The target was the abortive phage infection protein, or possibly one domain of it: MTNEEAASLIQKLRERELESYRVSKDDFLLFRAVLTKQEDFLSFRGNAQHRGDVIYTYEPGWTK

The starting binder was a nanobody, numbered sequentially like the target: QVQLVESGGGLVQAGGSLRLSCAASGYGITLLTMGWFRQAPGKEREGVAAMLFDNDRTLYADSVKGRFTISRDKGKNTVYLQMDSLKPEDTATYYCAAEFLNEDGEFGEQWGQGTQVTVSS

This is the structural model for those sequences.
């Protein structure tokens, strides 16, 4: 996984093009490094899976 | 394997301040992030503030910027949320959350049981 691929996936989650994305254990640290640079990092939730995979979803807080 | 203990909630008048703390305990883990979420009755849980342990970067929800400050004790797995200029809309249960890697390098998350913050007008 490249930084550009991670950024594209993050944008797809944000735009609801993807409902969720399963990040492999091997890709996790790279994906997280890109994700933590986002201003809306707190709106993403990682759910641990078996063997170190993580499913990310976009779960923003409520809006006014 | 990881335990989070929140404290510091309570009742305060609008304009007042509170300081929440969250202590993480466990061994064989690497903390990645500790932060705070809140949920008011009938509302969705929202992120409030987070601290990234690799570079000490802090992140805040727009609704709390300039009023809330997250900090941590050096050498401890404890974070604090200083909440100033509190408003009635800050009333919620506040949850500490942590992201970590276990001894096998696998991602995990843990949540505290929550502490109530009530801001009266």
């Amino acid at each position: 996984m490249t930084n550009e691929e991670a950024a594209s996936l993050i944008q797809k989650l944000r735009e609801r093009e993807l409902e969720s994305y399963r990040v492999s254990k091997d890709d996790f640290l790279l994906f997280r490094a890109v994700l933590t640079k986002q201003e809306d990092f707190l709106s993403f939730r990682g759910n641990a899976q078996h063997r170190g995979d993580v499913i990310y979803t976009y779960e923003p807080g409520w809006t006014k | 394997q990881v335990q989070l203990v929140e404290s510091g909630g309570g009742l305060v008048q609008a304009g007042g301040s509170l300081r929440l703390s969250c202590a993480a305990s466990g061994y064989g883990i690497t903390l990645l992030t500790m932060g705070w979420f809140r949920q008011a009755p009938g509302k969705e849980r929202e992120g409030v503030a987070a601290m990234l342990f690799d570079n000490d970067r802090t992140l805040y929800a727009d609704s709390v910027k300039g009023r809330f400050t997250i900090s941590r004790d050096k050498g401890k797995n404890t974070v604090y949320l200083q909440m100033d200029s509190l408003k009635p809309e800050d009333t919620a249960t506040y949850y500490c959350a942590a992201e970590f890697l276990n001894e096998d390098g696998e991602f995990g998350e843990q949540w505290g049981q929550g502490t109530q913050v009530t801001v009266s007008s």

All structures and binding changes were computational predictions, not measurements.

The first design was Leu32→Tyr + Gly105→Thr. In CDR1, Leu32 packed against target Phe28 and Arg32, while CDR3's Gly105 grazed target Lys25. The variant seemed, by prediction, to bind far less strongly than the starting nanobody, which remained the current lead. No reliable pose emerged; either larger side chain may have crowded the interface.

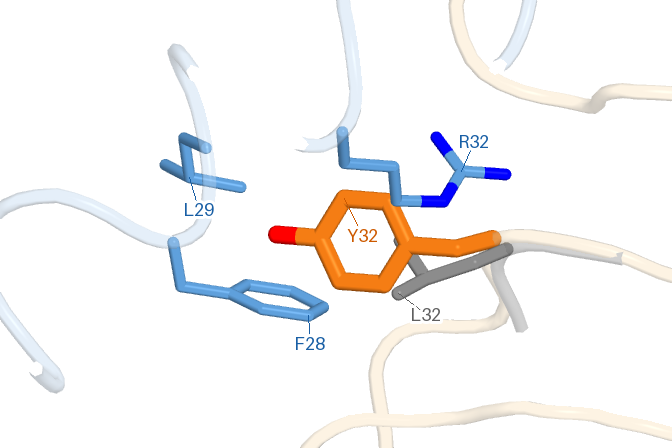
Leu32→Tyr (old side chain gray, new orange) beside target Phe28, Leu29 and Arg32 (blue). These views use one predicted model apiece and draw its polar contacts as dashes; the text follows the consensus of the predictions, so the two can differ.

Glu106→Phe + Phe107→Leu altered CDR3, where Glu106 touched target Arg51 and Gly52, and Phe107 lay against target Phe28, Gly46, Ala48 and Val54. For this pair, predicted binding was looser. The pose was uncertain, leaving the cause unclear.

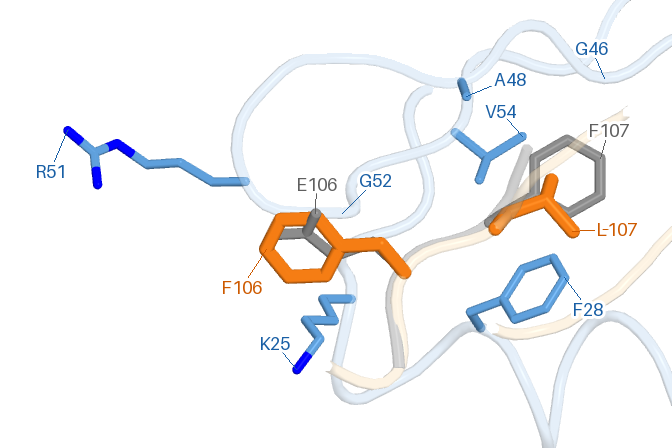
Glu106→Phe + Phe107→Leu with target Phe28, Gly46, Ala48, Arg51, Gly52 and Val54.

Thr33→Asp + Glu106→Asn replaced a threonine hydrogen-bonded to target Arg32 and the glutamate beside target Gly52. With these substitutions, predicted affinity climbed, and the design became the current lead. Asp33 formed a salt bridge with Arg32 and touched target Phe41, while Asn106 hydrogen-bonded to target Lys25. Either new polar pairing could have helped.

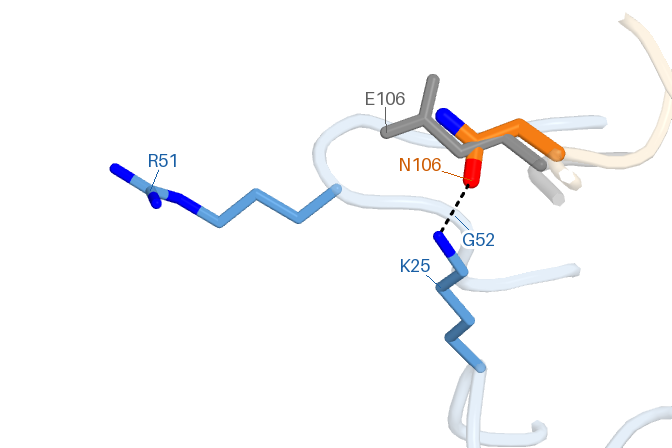
Glu106→Asn with target Lys25, Arg51 and Gly52.

Asn106→Gly + Phe107→Val shortened the residues meeting target Lys25 and the patch around target Phe28. Modelled binding appeared far weaker than the current lead's. The pose shifted, the hydrogen bond to Lys25 vanished, and Val107 no longer reached target Gly46 or Ala48. The smaller residues probably anchored CDR3 poorly.

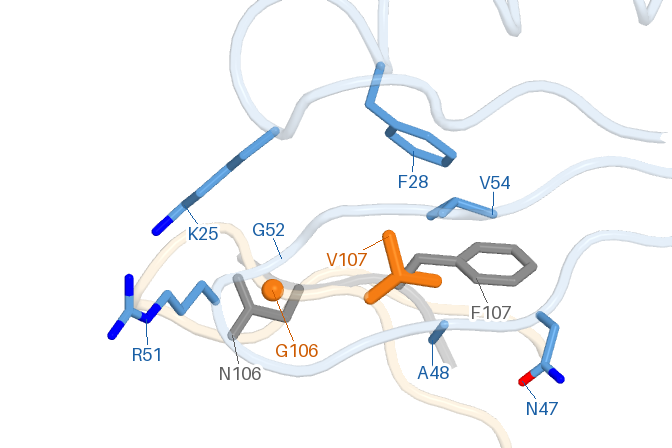
Asn106→Gly + Phe107→Val with target Lys25, Phe28, Ala48, Gly52 and Val54.

Leu32→Asp + Asp104→Ser changed the leucine on target Phe28 and an aspartate whose backbone hydrogen-bonded to target Lys25. Here the computed binding was much looser. No dependable pose was found, but burying a charge against Phe28 would plausibly be costly.

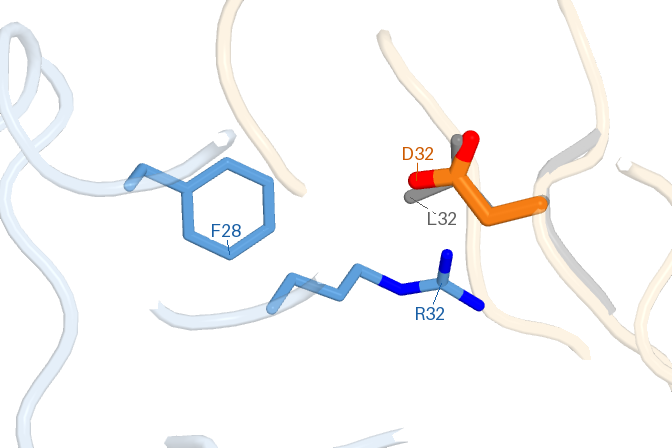
Leu32→Asp overlaid on the earlier pose, with target Phe28 and Arg32.

Leu52→Ile + Phe107→Leu involved a CDR2 leucine resting on target Thr36 and Phe41, and the ring on target Phe28. Where both were made, predicted affinity slipped. Ile52 kept its partners, but Leu107 lost target Gly46 and Ala48, suggesting that a broad ring covered this strand surface better.

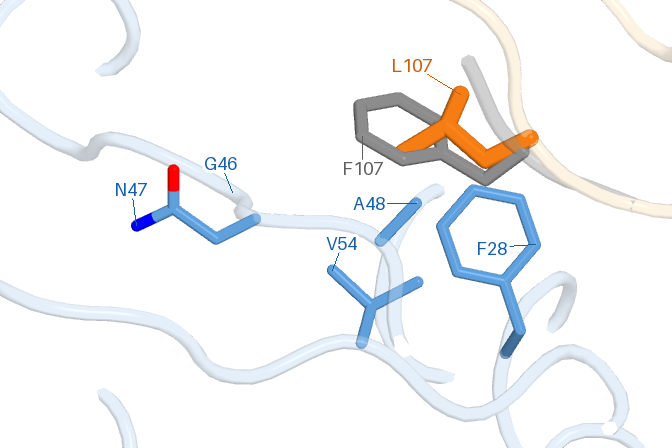
Phe107→Leu with target Phe28, Gly46, Ala48 and Val54.

In Leu32→Ile + Arg57→Gly, the leucine had packed on target Phe28 and Arg32, and the CDR2 arginine had touched target Lys37 and hydrogen-bonded to the backbone of target Thr36. The variant was predicted to bind far less strongly. Without a credible pose, altered branching at 32 and the missing side chain at 57 were both possible causes.

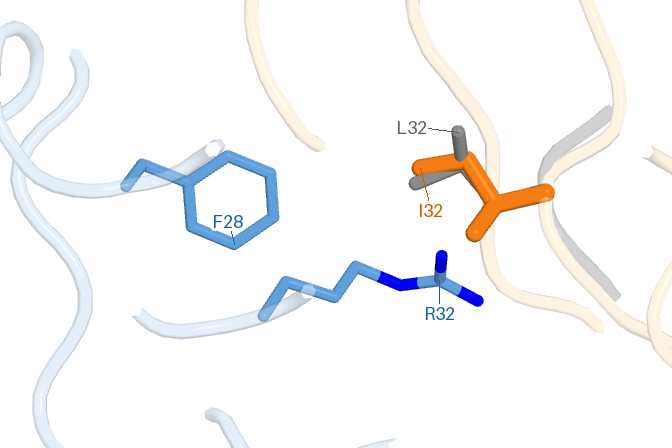
Leu32→Ile overlaid on the earlier pose, with target Phe28 and Arg32.

Leu101→Tyr + Gly105→Trp + Asn106→Glu changed CDR3 where Leu101 met target Phe28, Gly105 brushed target Lys25, and Asn106 hydrogen-bonded to that lysine. For this trio, modelled binding was much looser. The pose was unresolved, though the added aromatic bulk may have been hard to accommodate.

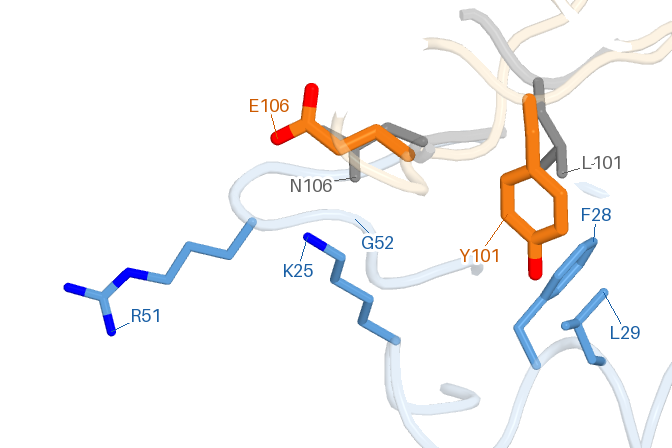
Leu101→Tyr + Asn106→Glu with target Lys25, Phe28, Leu29, Arg51 and Gly52.

Leu52→Ile + Gly105→Glu revisited the leucine on target Thr36 and Phe41 and the glycine near target Lys25. With this pair, computed affinity rose, making it the current lead. Both positions kept essentially the same contacts, which therefore did not explain the gain. Glu105 may have felt a longer-range attraction to Lys25.

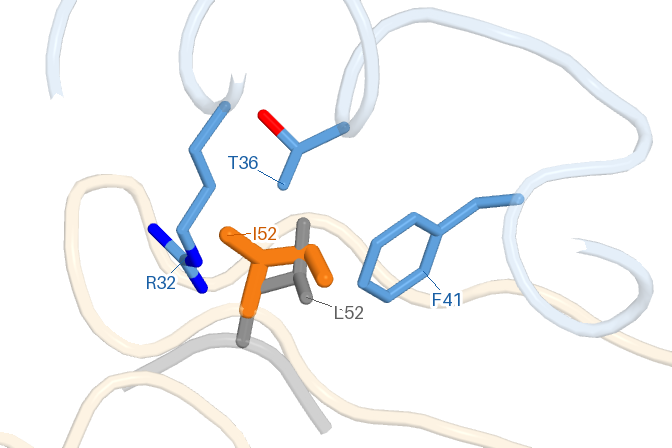
Leu52→Ile with target Arg32, Thr36 and Phe41.

Asp33→Arg + Glu105→Arg reversed the charges of a residue salt-bridged to target Arg32 and one skirting target Lys25. Predicted binding appeared far weaker than the current lead's. Arg33 packed on target Phe41 and Leu42, but the salt bridge was gone. Both arginines probably suited their positive surroundings poorly.

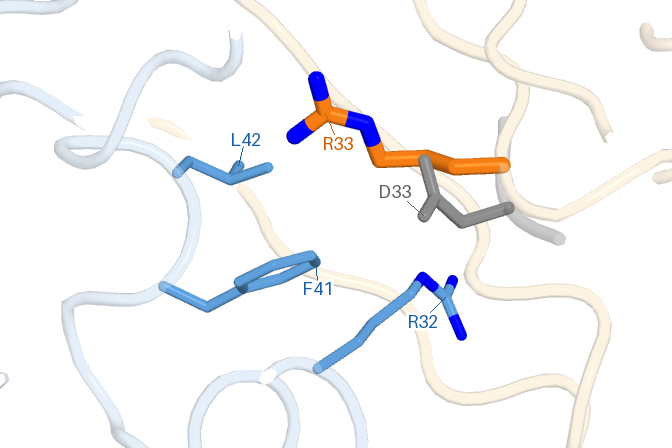
Asp33→Arg with target Arg32, Phe41 and Leu42.

Asp33→Thr + Ile52→Leu + Asn106→Arg replaced the partners of target Arg32, Phe41 and Lys25. This combination was expected to bind much more loosely. Thr33 offered Arg32 only a hydrogen bond, Leu52 missed Phe41, and Arg106 made no bond to Lys25. These losses probably added up.

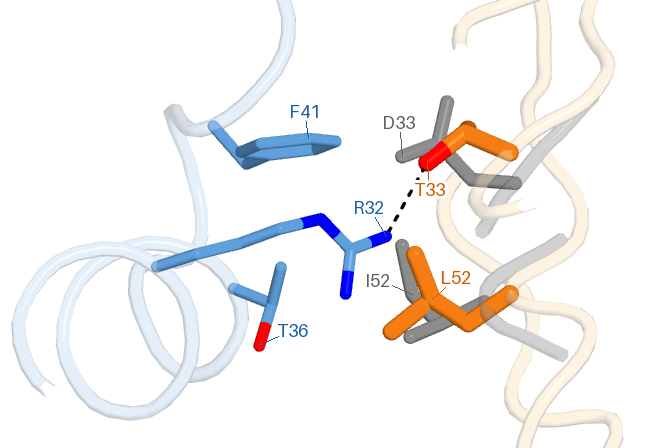
Asp33→Thr + Ile52→Leu with target Arg32, Thr36 and Phe41.

Leu32→Phe + Asp33→Glu + Glu109→Asp altered the CDR1 pair on target Arg32 and a CDR3 glutamate then only grazing target Arg45 and Trp62. With these substitutions, predicted affinity fell sharply. No trustworthy pose remained. Charges were conserved, so side-chain size and reach were the likelier problem.

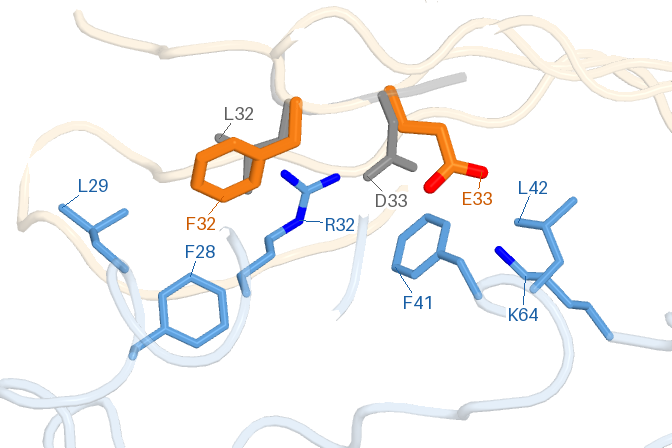
Leu32→Phe + Asp33→Glu with target Phe28, Leu29, Arg32, Phe41 and Leu42.

In Asn55→Asp + Arg57→His + Phe100→Tyr, only Arg57 had steady contacts, with target Lys37 and the backbone of Thr36 and Lys37. By prediction, the variant bound more strongly, and it became the current lead. Asp55 formed a salt bridge with Lys37, His57 kept the bond to Thr36, and Tyr100 made no lasting contact. Binder framework residues Glu44 and Arg45 also engaged target Trp62. A more negative CDR2 plausibly suited Lys37, although no substitution was tested alone.

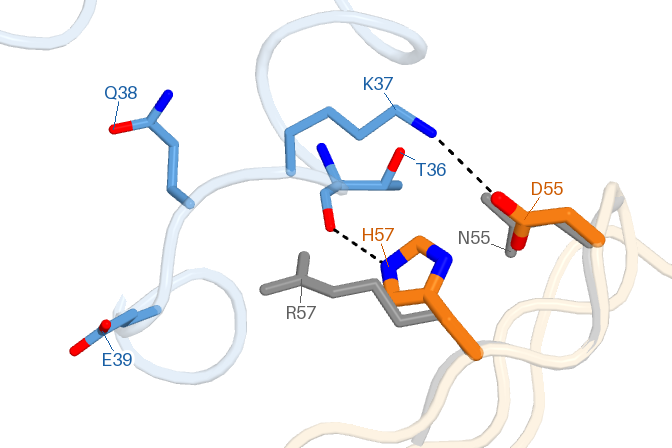
Asn55→Asp + Arg57→His with target Thr36, Lys37, Gln38 and Glu39.

Asp33→Trp + Glu109→Thr replaced acids that, in this lead, formed salt bridges with target Arg32 and Arg45. For this pair, computed binding was looser. Trp33 packed on target Phe41, Leu42 and Trp62, which apparently did not make up for losing the bridges and some framework contacts.

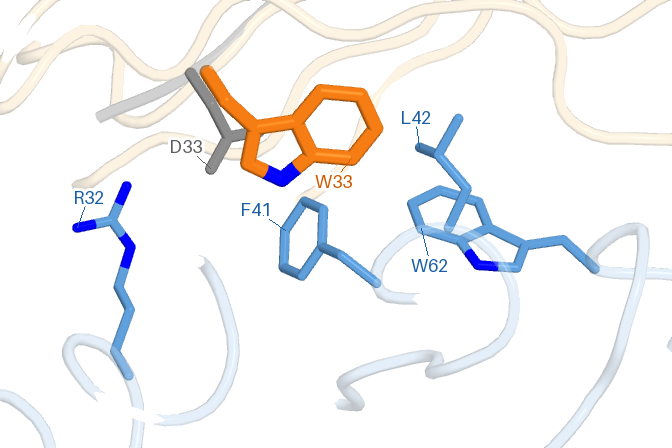
Asp33→Trp with target Arg32, Phe41, Leu42 and Trp62.

Ile52→Ser + Leu59→Phe + Glu105→Val changed the CDR2 residues covering target Phe41 and the acid near target Lys25. Where these were made, modelled affinity dropped steeply. Phe59 spread onto target Thr36 and Leu42, but Ser52 left Phe41, and binder Arg45 lost its bond to target Trp62 and approached the target's own Arg45. Lost packing and charge repulsion may both have contributed.

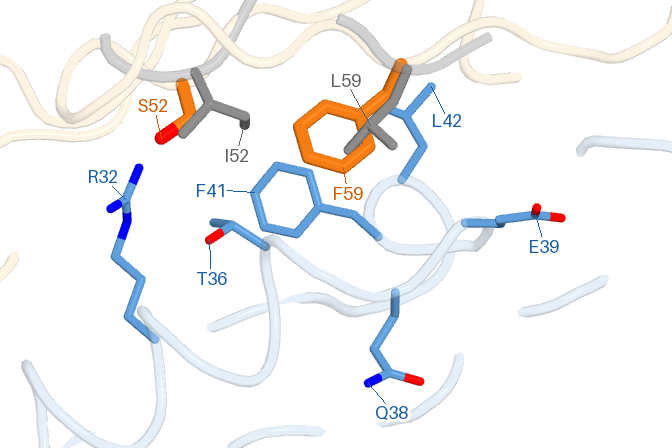
Ile52→Ser + Leu59→Phe with target Arg32, Thr36, Phe41 and Leu42.

Asp55→Tyr + Leu101→Met + Asn106→His replaced the partners of target Lys37, Phe28 and Lys25. Predicted binding seemed far weaker than the current lead's. Met101 still met Phe28, but Tyr55 and His106 merely packed against the lysines, and Tyr55 bonded to target Thr36 while His57 lost it. Packing was probably a poor exchange for polar bonds to the lysines.

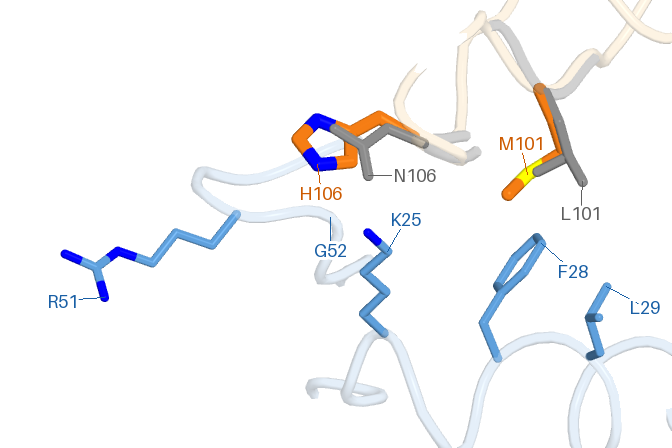
Leu101→Met + Asn106→His with target Lys25, Phe28, Leu29, Arg51 and Gly52.

Leu32→His + Glu99→Met + Phe107→Leu changed two residues packed on target Phe28 and a CDR3 glutamate lightly touching target Arg32 and Phe41. Here the expected binding was much looser. The nanobody adopted a different pose, with Met99 on Phe28 and both His32 and Leu107 away from it, suggesting that the original hydrophobic cluster had helped set the orientation.

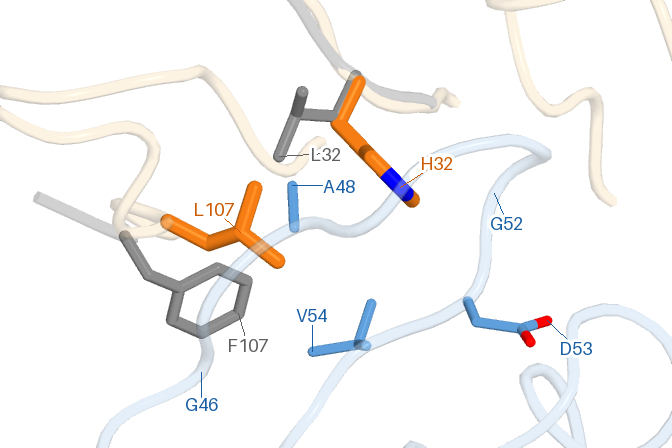
Leu32→His + Phe107→Leu in superimposed designs, with target Gly46, Ala48, Gly52 and Val54.

The best design carried Thr33→Asp + Leu52→Ile + Asn55→Asp + Arg57→His + Phe100→Tyr + Gly105→Glu + Glu106→Asn. It had a confidently modelled interface and was predicted to bind far more strongly than the start: QVQLVESGGGLVQAGGSLRLSCAASGYGITLLDMGWFRQAPGKEREGVAAMIFDDDHTLYADSVKGRFTISRDKGKNTVYLQMDSLKPEDTATYYCAAEYLNEDENFGEQWGQGTQVTVSS

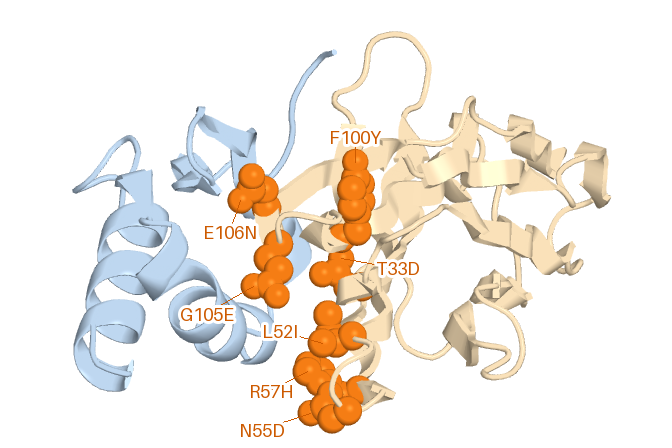
The whole final complex, target pale blue and binder pale orange, with substituted side chains as orange spheres.

Although substitutions were never tested singly, the predictions favored well-fitted hydrophobic patches bordered by acidic and polar residues. Binder Leu32, Leu101 and Phe107 surrounded target Phe28, with the ring at 107 also covering the neighboring strands. Binder Ile52 and Leu59 covered target Phe41, and framework Phe37 and Trp111 met target Trp62. Around these, binder Asp33 and Asp54 paired with target Arg32, Asp55 with target Lys37, and Glu109 with target Arg45. Binder Asn106 hydrogen-bonded to target Lys25, and His57 to the backbone of target Thr36.

The predictions disfavored designs that replaced binder Leu32, shrank Phe107, put serine at 52, placed arginine near target Arg32 or Lys25, or traded salt bridges for aromatic bulk.